Interviewer: The target is a DUF6894 domain-containing protein from Sphingobium sp. EP60837, or possibly one domain of it: MPNGALCGWRLPIPKFNINIRTQSRISDTVPVHSDDHTALRIELARFVGELLKDHADLIWVDEDWQIDVSDETGLILYVLNITAMKTAATASIP

The starting binder is an antibody Fv: VH: EVQLVESGGGLVKPGGSLRLSCAASGYEFDYHRIHWVRQAPGKGLEWIGYIYPGFETKHYNEKFKTRFTISVDKAKNSAYLQMNSLRAEDTAVYYCTRGKILGYALDYWGQGTLVTVSS VL: DIQMTQSPSSLSASVGDRVTITCRASEDIGTNLAWYQQKPGKVPKLLIYDASNLQTGVPSRFSGTGSGTDYTLTISSLQPEDVATYFCQQNKGDPFTFGQGTKLEIK

Computed backbone of the complex, before any changes:
């Protein structure tokens, strides 16, 4: 046996939830596993990019989005906020 | 262009197993759920479950959970439906479909693959 | 399971008619409802998501309304290519369930 007791042993990969919330809709929770927080943050950013791409018309109707990552206990670890607004210059344009 | 192509359907005897494949292209595979839905001949649609490929998280209609397994191969942009202990009532066209990122509406559908379970 | 009941099961209408198809959920699903069109011999196609949002590429004669338990798909001016079976689907509760379908014919 190679250095014995650790052959075949694996540590559990930590679980997290990606939570998506918009002004008008409390939406999905996506369970994820990761053991690398730097990779998790980068992947969260990529997920948010694809979310915006897929729902580009919605951000101008439902103008505040919060995407966060929480652990199994519900503790929020990372938050990305997206906000769209029209300024006074365009307030009268539909 | 978004495309989903199913394969692997065919004739199988009761009690048998079959693995269906779904090849996806034209979009970022990891970020959209892939769902499996079936349609028995002349009947309505029945949702089987989904997988979220980026994190490989799965969710099943409890009706199928003991016999059907959904998986992905991210390197091949492909999803799979493993069906075991097949019965005559499992005869249907099986579709893979893509979910919108927000919510669960099914915005792109494959052509379907026919599974026939018969002696 | 959340049951989805469509009405009518089938209907015939003339080109140019306004057509309505209804869908009722057995419990409150909010706006978590989609409509699909399945033309004869073809695969389903998404028409409406979140009860009222028109999917990209779908003609503007299609619209959806409703929230809670009662939903309506409307075709404002029926065209020959709209011959199909229409399905609603709830996606609030597990398992996601479809209505039994409404078969639309031209006559």
């Amino acid at each position: 046996m190679p250095n014995g007791a650790l052959c075949g042993w694996r540590l559990p990969i930590p679980k997290f939830n990606i939570n998506i919330r918009t002004q008008s809709r409390i939406s999905d929770t996506v369970p994820v596993h990761s053991d690398d927080h730097t990779a998790l943050r980068i992947e969260l950013a990529r997920f948010v990019g694809e979310l915006l791409k897929d729902h580009a018309d919605l951000i101008w109707v439902d103008e505040d989005w919060q995407i966060d990552v929480s652990d199994e206990t519900g503790l929020i670890l990372y938050v990305l906020n997206i906000t769209a607004m029209k300024t006074a210059a365009t307030a009268s344009i539909p | 262009e978004v495309q989903l192509v199913e394969s692997g359907g065919g004739l199988v005897k009761p009690g048998g197993s079959l693995r269906l494949s779904c090849a996806a292209s034209g979009y970022e595979f990891d970020y959209h759920r892939i769902h499996w839905v079936r349609q028995a001949p002349g009947k309505g649609l029945e949702w089987i479950g989904y997988i979220y490929p980026g994190f490989e998280t799965k969710h099943y209609n409890e009706k199928f959970k003991t016999r059907f397994t959904i998986s992905v191969d991210k390197a091949k942009n492909s999803a799979y439906l493993q069906m075991n202990s097949l019965r005559a009532e499992d005869t249907a066209v099986y579709y893979c479909t893509r979910g919108k990122i927000l919510g669960y509406a099914l915005d792109y559908w494959g052509q379907g693959t026919l599974v026939t379970v018969s002696s | 399971d959340i049951q989805m009941t469509q009405s009518p099961s089938s209907l015939s209408a003339s080109v140019g008619d306004r057509v309505t198809i209804t869908c009722r959920a057995s419990e409150d699903i909010g706006t978590n409802l989609a409509w699909y069109q399945q033309k004869p011999g073809k695969v389903p196609k998404l028409l409406i998501y979140d009860a009222s949002n028109l999917q990209t590429g779908v003609p503007s004669r299609f619209s959806g309304t409703g929230s809670g338990t009662d939903y309506t798909l409307t075709i404002s001016s029926l065209q020959p290519e709209d011959v199909a079976t229409y399905f609603c689907q709830q996606n609030k509760g597990d398992p996601f369930t479809f209505g039994q379908g409404t078969k639309l014919e031209i006559k």

What is the site like?

Designer: The target offers a helical surface mixing greasy Phe47 and Leu51 with acidic Glu43, Glu50 and Asp54. Nearby are strand residues Asp28 and Val30, and loop residues Arg25 and His55.

HC and LC mark the binder's heavy and light chains, each numbered sequentially. HC Tyr31 and HC Ile101 lie on the helix, while HC Arg33, HC Arg98 and LC Asp50 form salt bridges to target Asp28, Asp54 and Arg25, respectively. Structures and outcomes alike are computed, so a prediction, not an assay, decides each round.

Interviewer: Take leucine in place of HC Phe55, in CDR-H2, with tyrosine in place of HC Gly103, in CDR-H3.

Designer: The pair scores below the starting design, our incumbent, and has no reliable pose. Phe55 only grazes target Pro31 and His33, and Gly103 target Arg25 and Asp28, so the old contacts explain little.

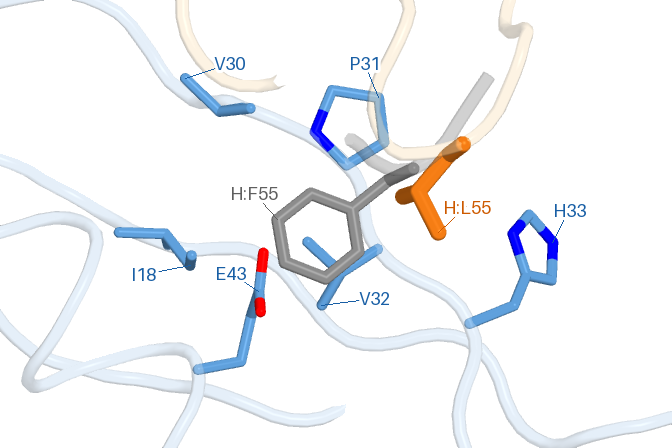
Leucine in place of HC Phe55 near target Pro31 and His33, with the old side chain gray, the new one orange and target residues blue. Each close-up shows one of several predicted models, with close polar atoms joined by dashes; the text counts only contacts that most of the models share.

Interviewer: What about tyrosine in place of HC Arg98, in CDR-H3?

Designer: It scores above the incumbent and replaces it. The salt bridge to target Asp54 goes, and the tyrosine makes no lasting contact. However, HC His32 now hydrogen-bonds to Asp54, HC Lys100 rests against it, and acidic HC Asp107 no longer crowds it. The benefit seems indirect.

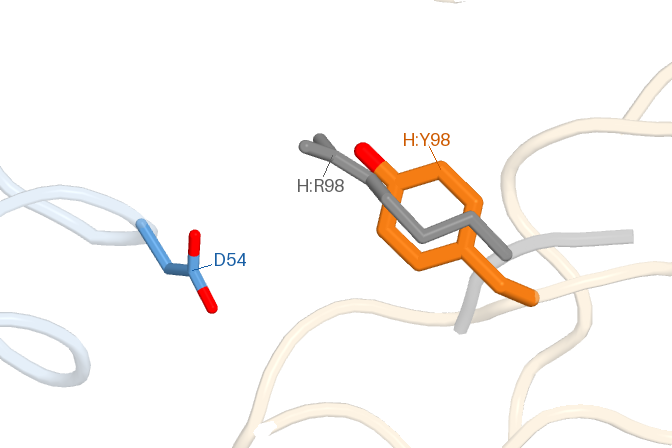
Tyrosine in place of HC Arg98, with target Asp54.

Interviewer: And histidine in place of HC Arg33, in CDR-H1, plus tyrosine in place of HC Lys100, in CDR-H3?

Designer: That scores far below the incumbent, with no dependable pose. Arg33 pairs with target Asp28 and bonds to the backbone of target Thr29. Lys100 bonds to target Asp54's backbone and touches His55. Removing two positive charges beside acids is plausibly costly, but their effects can't be separated.

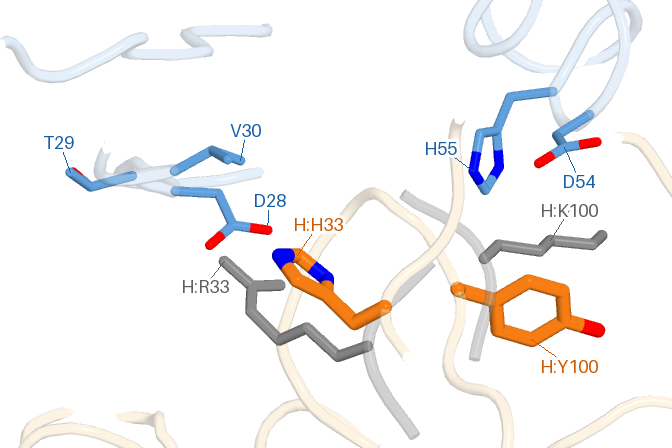
Histidine in place of HC Arg33 and tyrosine in place of HC Lys100, with target Asp28, Thr29, Asp54 and His55.

Interviewer: How does asparagine in place of HC Ile101 fare?

Designer: Far below the incumbent, and the pose becomes uncertain. This CDR-H3 isoleucine sits against target Phe47, Glu50 and Leu51, its backbone bonding to Asp54 and His55. A polar amide is probably a poor cover for that largely greasy patch.

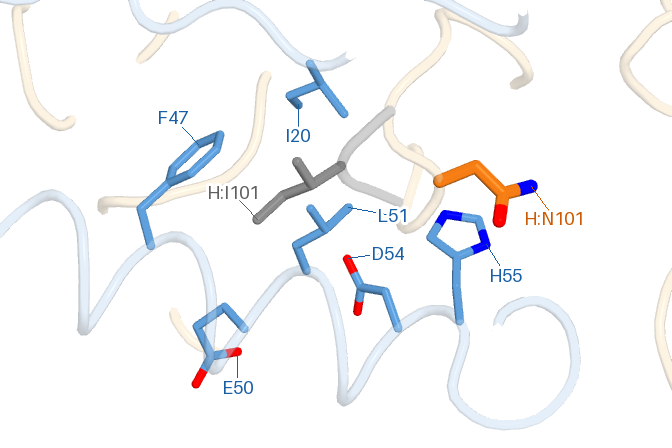
Asparagine in place of HC Ile101, laid onto the earlier pose, with target Phe47, Glu50 and Leu51.

Interviewer: In CDR-H2, consider leucine in place of HC Tyr52 and serine in place of HC Thr57.

Designer: Together they score above the incumbent, and both are kept. Leucine preserves the contact with target Val30. Where threonine leans on target Pro31, serine hydrogen-bonds to its backbone. HC Phe55 gains target Ile18 and Phe47, though HC Leu102 loses contacts with target Ser27 and Asp28. Smaller side chains may let the loop settle closer, but neither earns the credit alone.

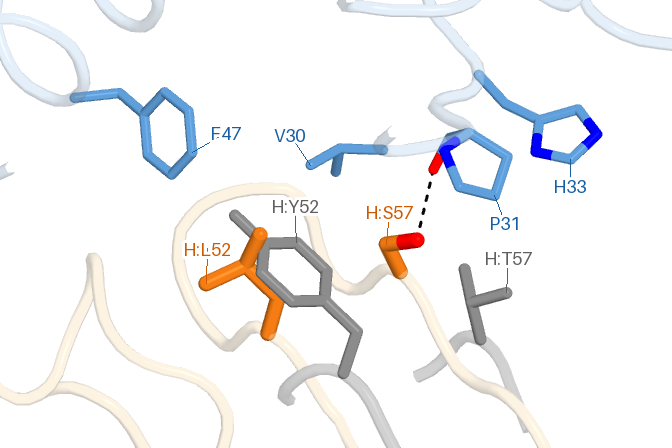
Leucine in place of HC Tyr52 and serine in place of HC Thr57, with target Val30, Pro31 and Phe47.

Interviewer: What does tyrosine in place of HC Gly103 do by itself?

Designer: It scores above the incumbent and is carried forward. Glycine hardly reaches target Asp28, whereas the ring meets target Ile26 and His55, apparently filling unused space. That casts suspicion on HC Leu55 in the first round, although the background has changed since.

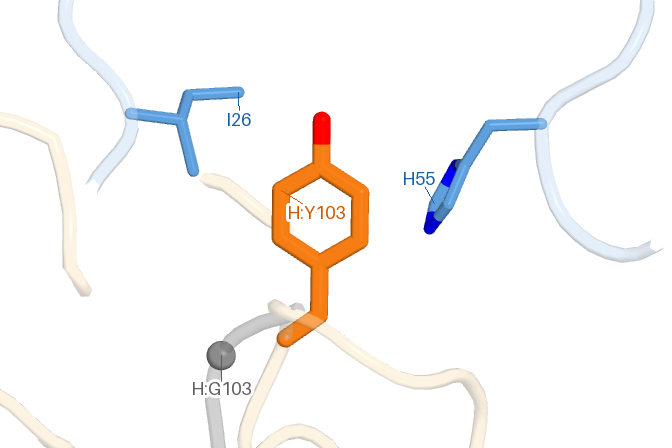
Tyrosine in place of HC Gly103, with target Ile26 and His55.

Interviewer: Suppose we put valine in place of HC Tyr31, in CDR-H1, and isoleucine in place of HC Phe55.

Designer: The result scores far below the incumbent and lacks a trustworthy pose. Tyr31 hydrogen-bonds to target Glu43 and lies across Arg46, Phe47 and Glu50. Phe55 covers target Ile18, Val32, Glu43 and Phe47. Shorter, branched side chains probably can't span those surfaces, though either loss could dominate.

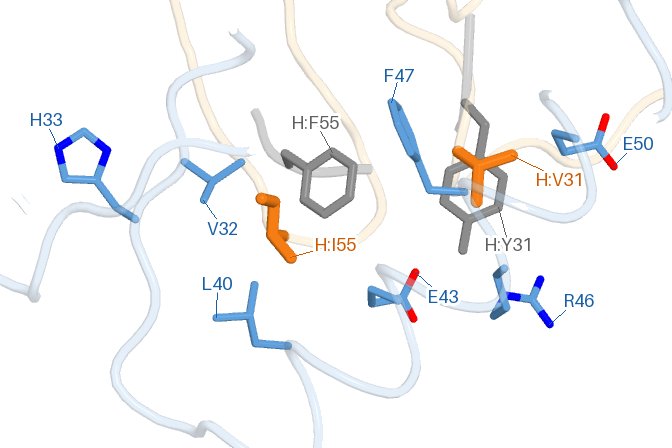
Valine in place of HC Tyr31 and isoleucine in place of HC Phe55, with target Val32, Glu43, Arg46 and Phe47.

Interviewer: And glutamate in place of HC Tyr31, with serine in place of HC Leu102, in CDR-H3?

Designer: This scores far below the incumbent too, with no convincing pose. Glutamate would trade the ring for a negative charge near target Glu43 and Glu50. Serine would give up leucine's hydrophobic contacts with target Ile20, Ile26 and Leu51. Either could hurt.

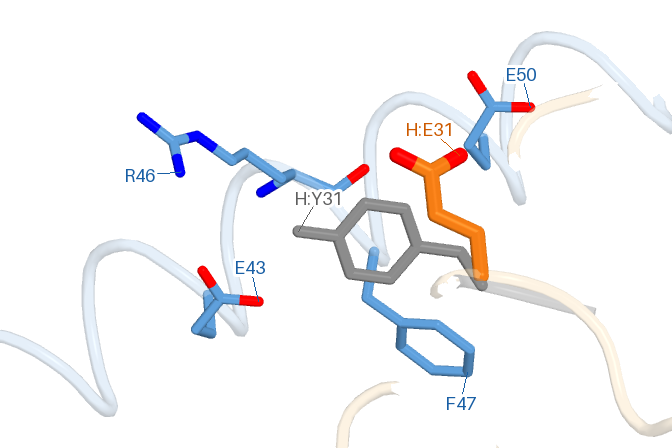
Glutamate in place of HC Tyr31, laid onto the earlier pose, with target Glu43, Arg46, Phe47 and Glu50.

Interviewer: What happens with only serine in place of HC Leu102?

Designer: Alone, it still scores far below the incumbent. Serine holds no stable contact, the binder shifts, and HC Leu52 leaves target Val30. Leucine therefore looks like a hydrophobic anchor, and the previous round says little about glutamate.

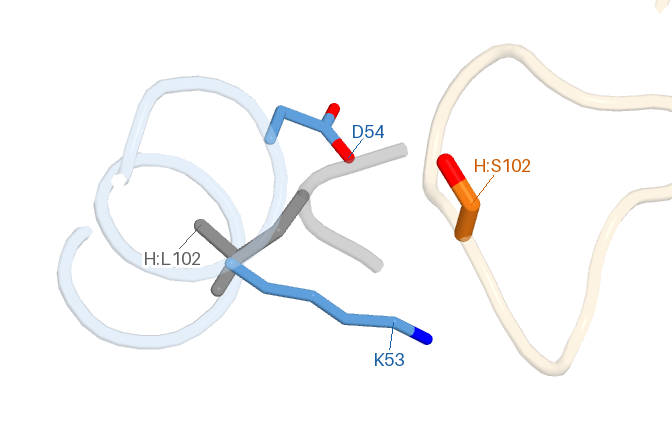
Serine in place of HC Leu102, the old binder laid onto the new pose, with target Lys53 and Asp54.

Interviewer: How about histidine in place of HC Tyr31 and glycine in place of HC Leu102?

Designer: They score far below the incumbent, leaving the pose unresolved. Histidine keeps a ring, but with less reach toward target Glu43. Glycine removes the apparent anchor altogether, which could account for the drop regardless of histidine.

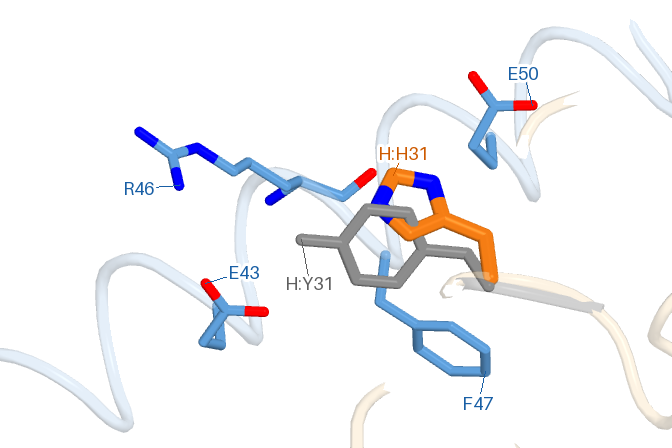
Histidine in place of HC Tyr31, laid onto the earlier pose, with target Glu43, Phe47 and Glu50.

Interviewer: Consider asparagine in place of HC Asp30, in CDR-H1, and threonine in place of HC Lys58, in CDR-H2.

Designer: This design scores above the incumbent and takes over. Neither old residue has a lasting contact, and of the new ones only asparagine brushes target Glu43. HC His32 switches its hydrogen bond from target Asp54 to Glu50, HC Phe55 gains target Leu40, and HC Ile101 rests on Asp54. Shedding a negative charge near the acidic helix may help, but that mutation isn't isolated.

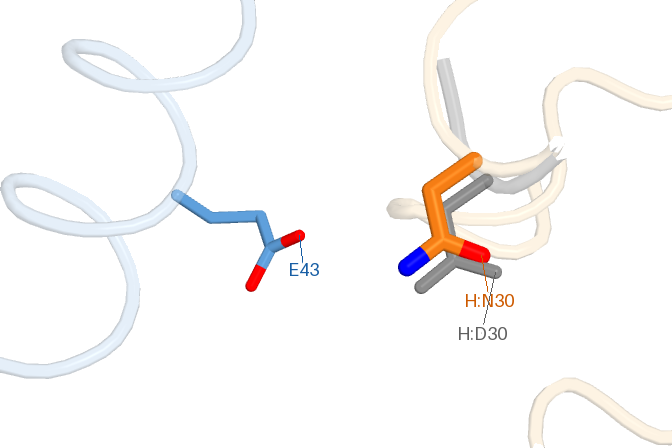
Asparagine in place of HC Asp30, with target Glu43.

Interviewer: What of aspartate in place of HC Glu28, in CDR-H1, and aspartate in place of HC Tyr103?

Designer: The combination scores below the incumbent. HC position 28 still sets an acid against target Glu50. Tyr103 lies on target Arg25 and His55, while aspartate merely skims His55. HC His32 also loses target Glu50 and Asp54, although HC Leu102 gains target Ile20 and Asp28. The missing ring is a plausible, unproven cause.

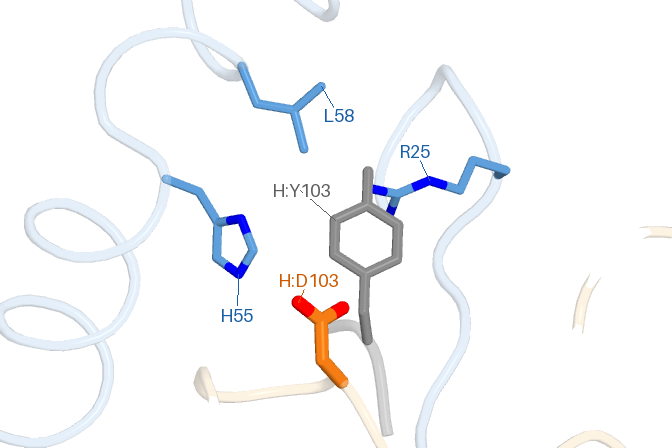
Aspartate in place of HC Tyr103, with target Arg25, His55 and Leu58.

Interviewer: And glutamate in place of HC Leu52?

Designer: The variant scores far below the incumbent. Leucine nestles against target Val30 and Phe47, but glutamate only grazes Thr29 and Pro31, and HC Phe55 loses target Leu40 and Glu43. A charge seems ill suited to a spot that accepts tyrosine or leucine.

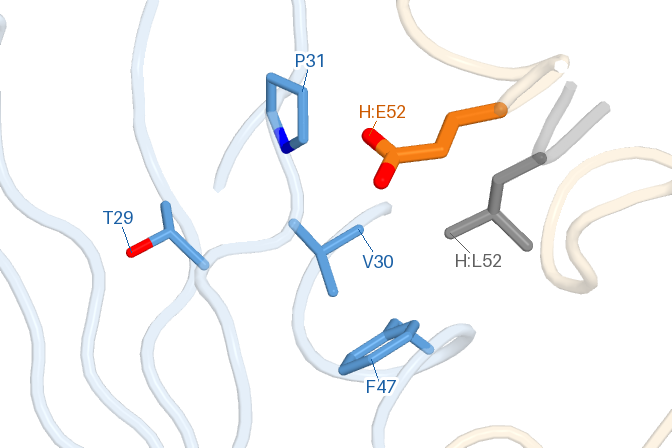
Glutamate in place of HC Leu52, with target Thr29, Val30, Pro31 and Phe47.

Interviewer: Where does asparagine in place of HC Glu28 land?

Designer: It scores about level with the incumbent, which stays. A like-charge pairing with target Glu50 becomes a hydrogen bond. That looks favorable, so the contacts don't explain the tie.

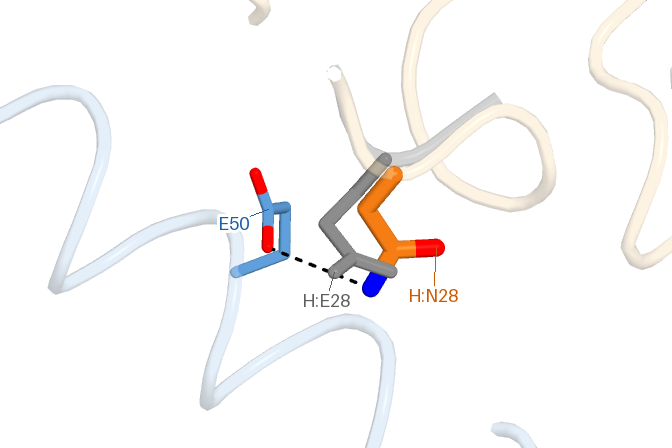
Asparagine in place of HC Glu28, with target Glu50.

Interviewer: And isoleucine in place of HC Leu102?

Designer: It scores below the incumbent. Contacts with target Leu51 and His55 persist, but a backbone hydrogen bond to target Arg25 disappears, and HC Lys100 loses His55. Branching nearer the backbone may disturb the loop, so shape seems to matter alongside greasiness.

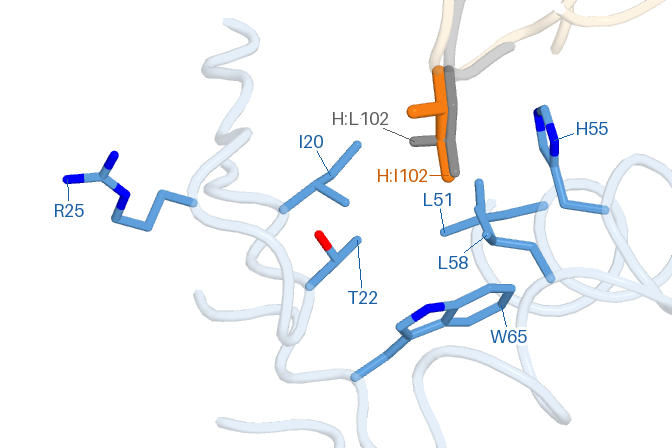
Isoleucine in place of HC Leu102, with target Arg25, Leu51 and His55.

Interviewer: Which design comes out best overall?

Designer: The one carrying HC Asn30, Leu52, Ser57, Thr58, Tyr98 and Tyr103. It scores far above the start, with a confidently predicted interface.

Its sequence is: VH: EVQLVESGGGLVKPGGSLRLSCAASGYEFNYHRIHWVRQAPGKGLEWIGYILPGFESTHYNEKFKTRFTISVDKAKNSAYLQMNSLRAEDTAVYYCTYGKILYYALDYWGQGTLVTVSS VL: DIQMTQSPSSLSASVGDRVTITCRASEDIGTNLAWYQQKPGKVPKLLIYDASNLQTGVPSRFSGTGSGTDYTLTISSLQPEDVATYFCQQNKGDPFTFGQGTKLEIK

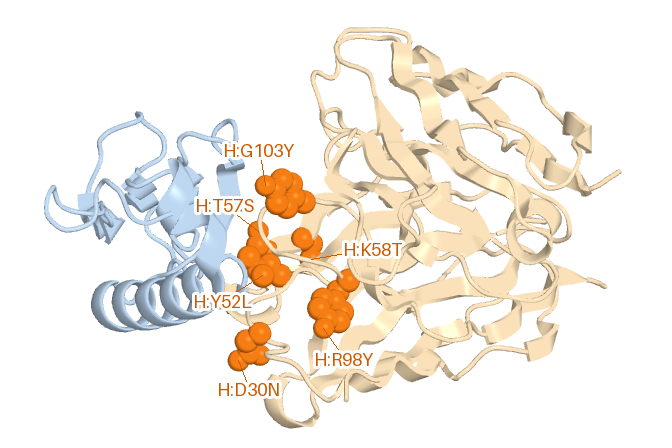
The final complex, target pale blue and binder pale orange, with side chains that differ from the start as orange spheres.

Interviewer: What does this target want from a binder?

Designer: The predictions favor a hydrophobic core on target Phe47, Leu51 and their neighbors, supplied by HC Ile101, Leu102 and Leu52. They also favor tyrosine at HC position 103, against target Arg25 and His55.

HC Tyr31 and Phe55 cover the helix with aromatic rings, and HC Arg33 and Lys100 put positive charge near target acids. These look worth keeping, though none is changed alone. Around the core, HC His32, Ser57 and Tyr104 contribute hydrogen bonds, while LC Asn32 and Asp50 engage target Arg25.

The predictions argue against polar or charged side chains in the core, and even against isoleucine at HC position 102. They don't reward every attractive contact, either: giving up the HC Arg98 salt bridge helps, while a new hydrogen bond at HC position 28 brings no clear gain.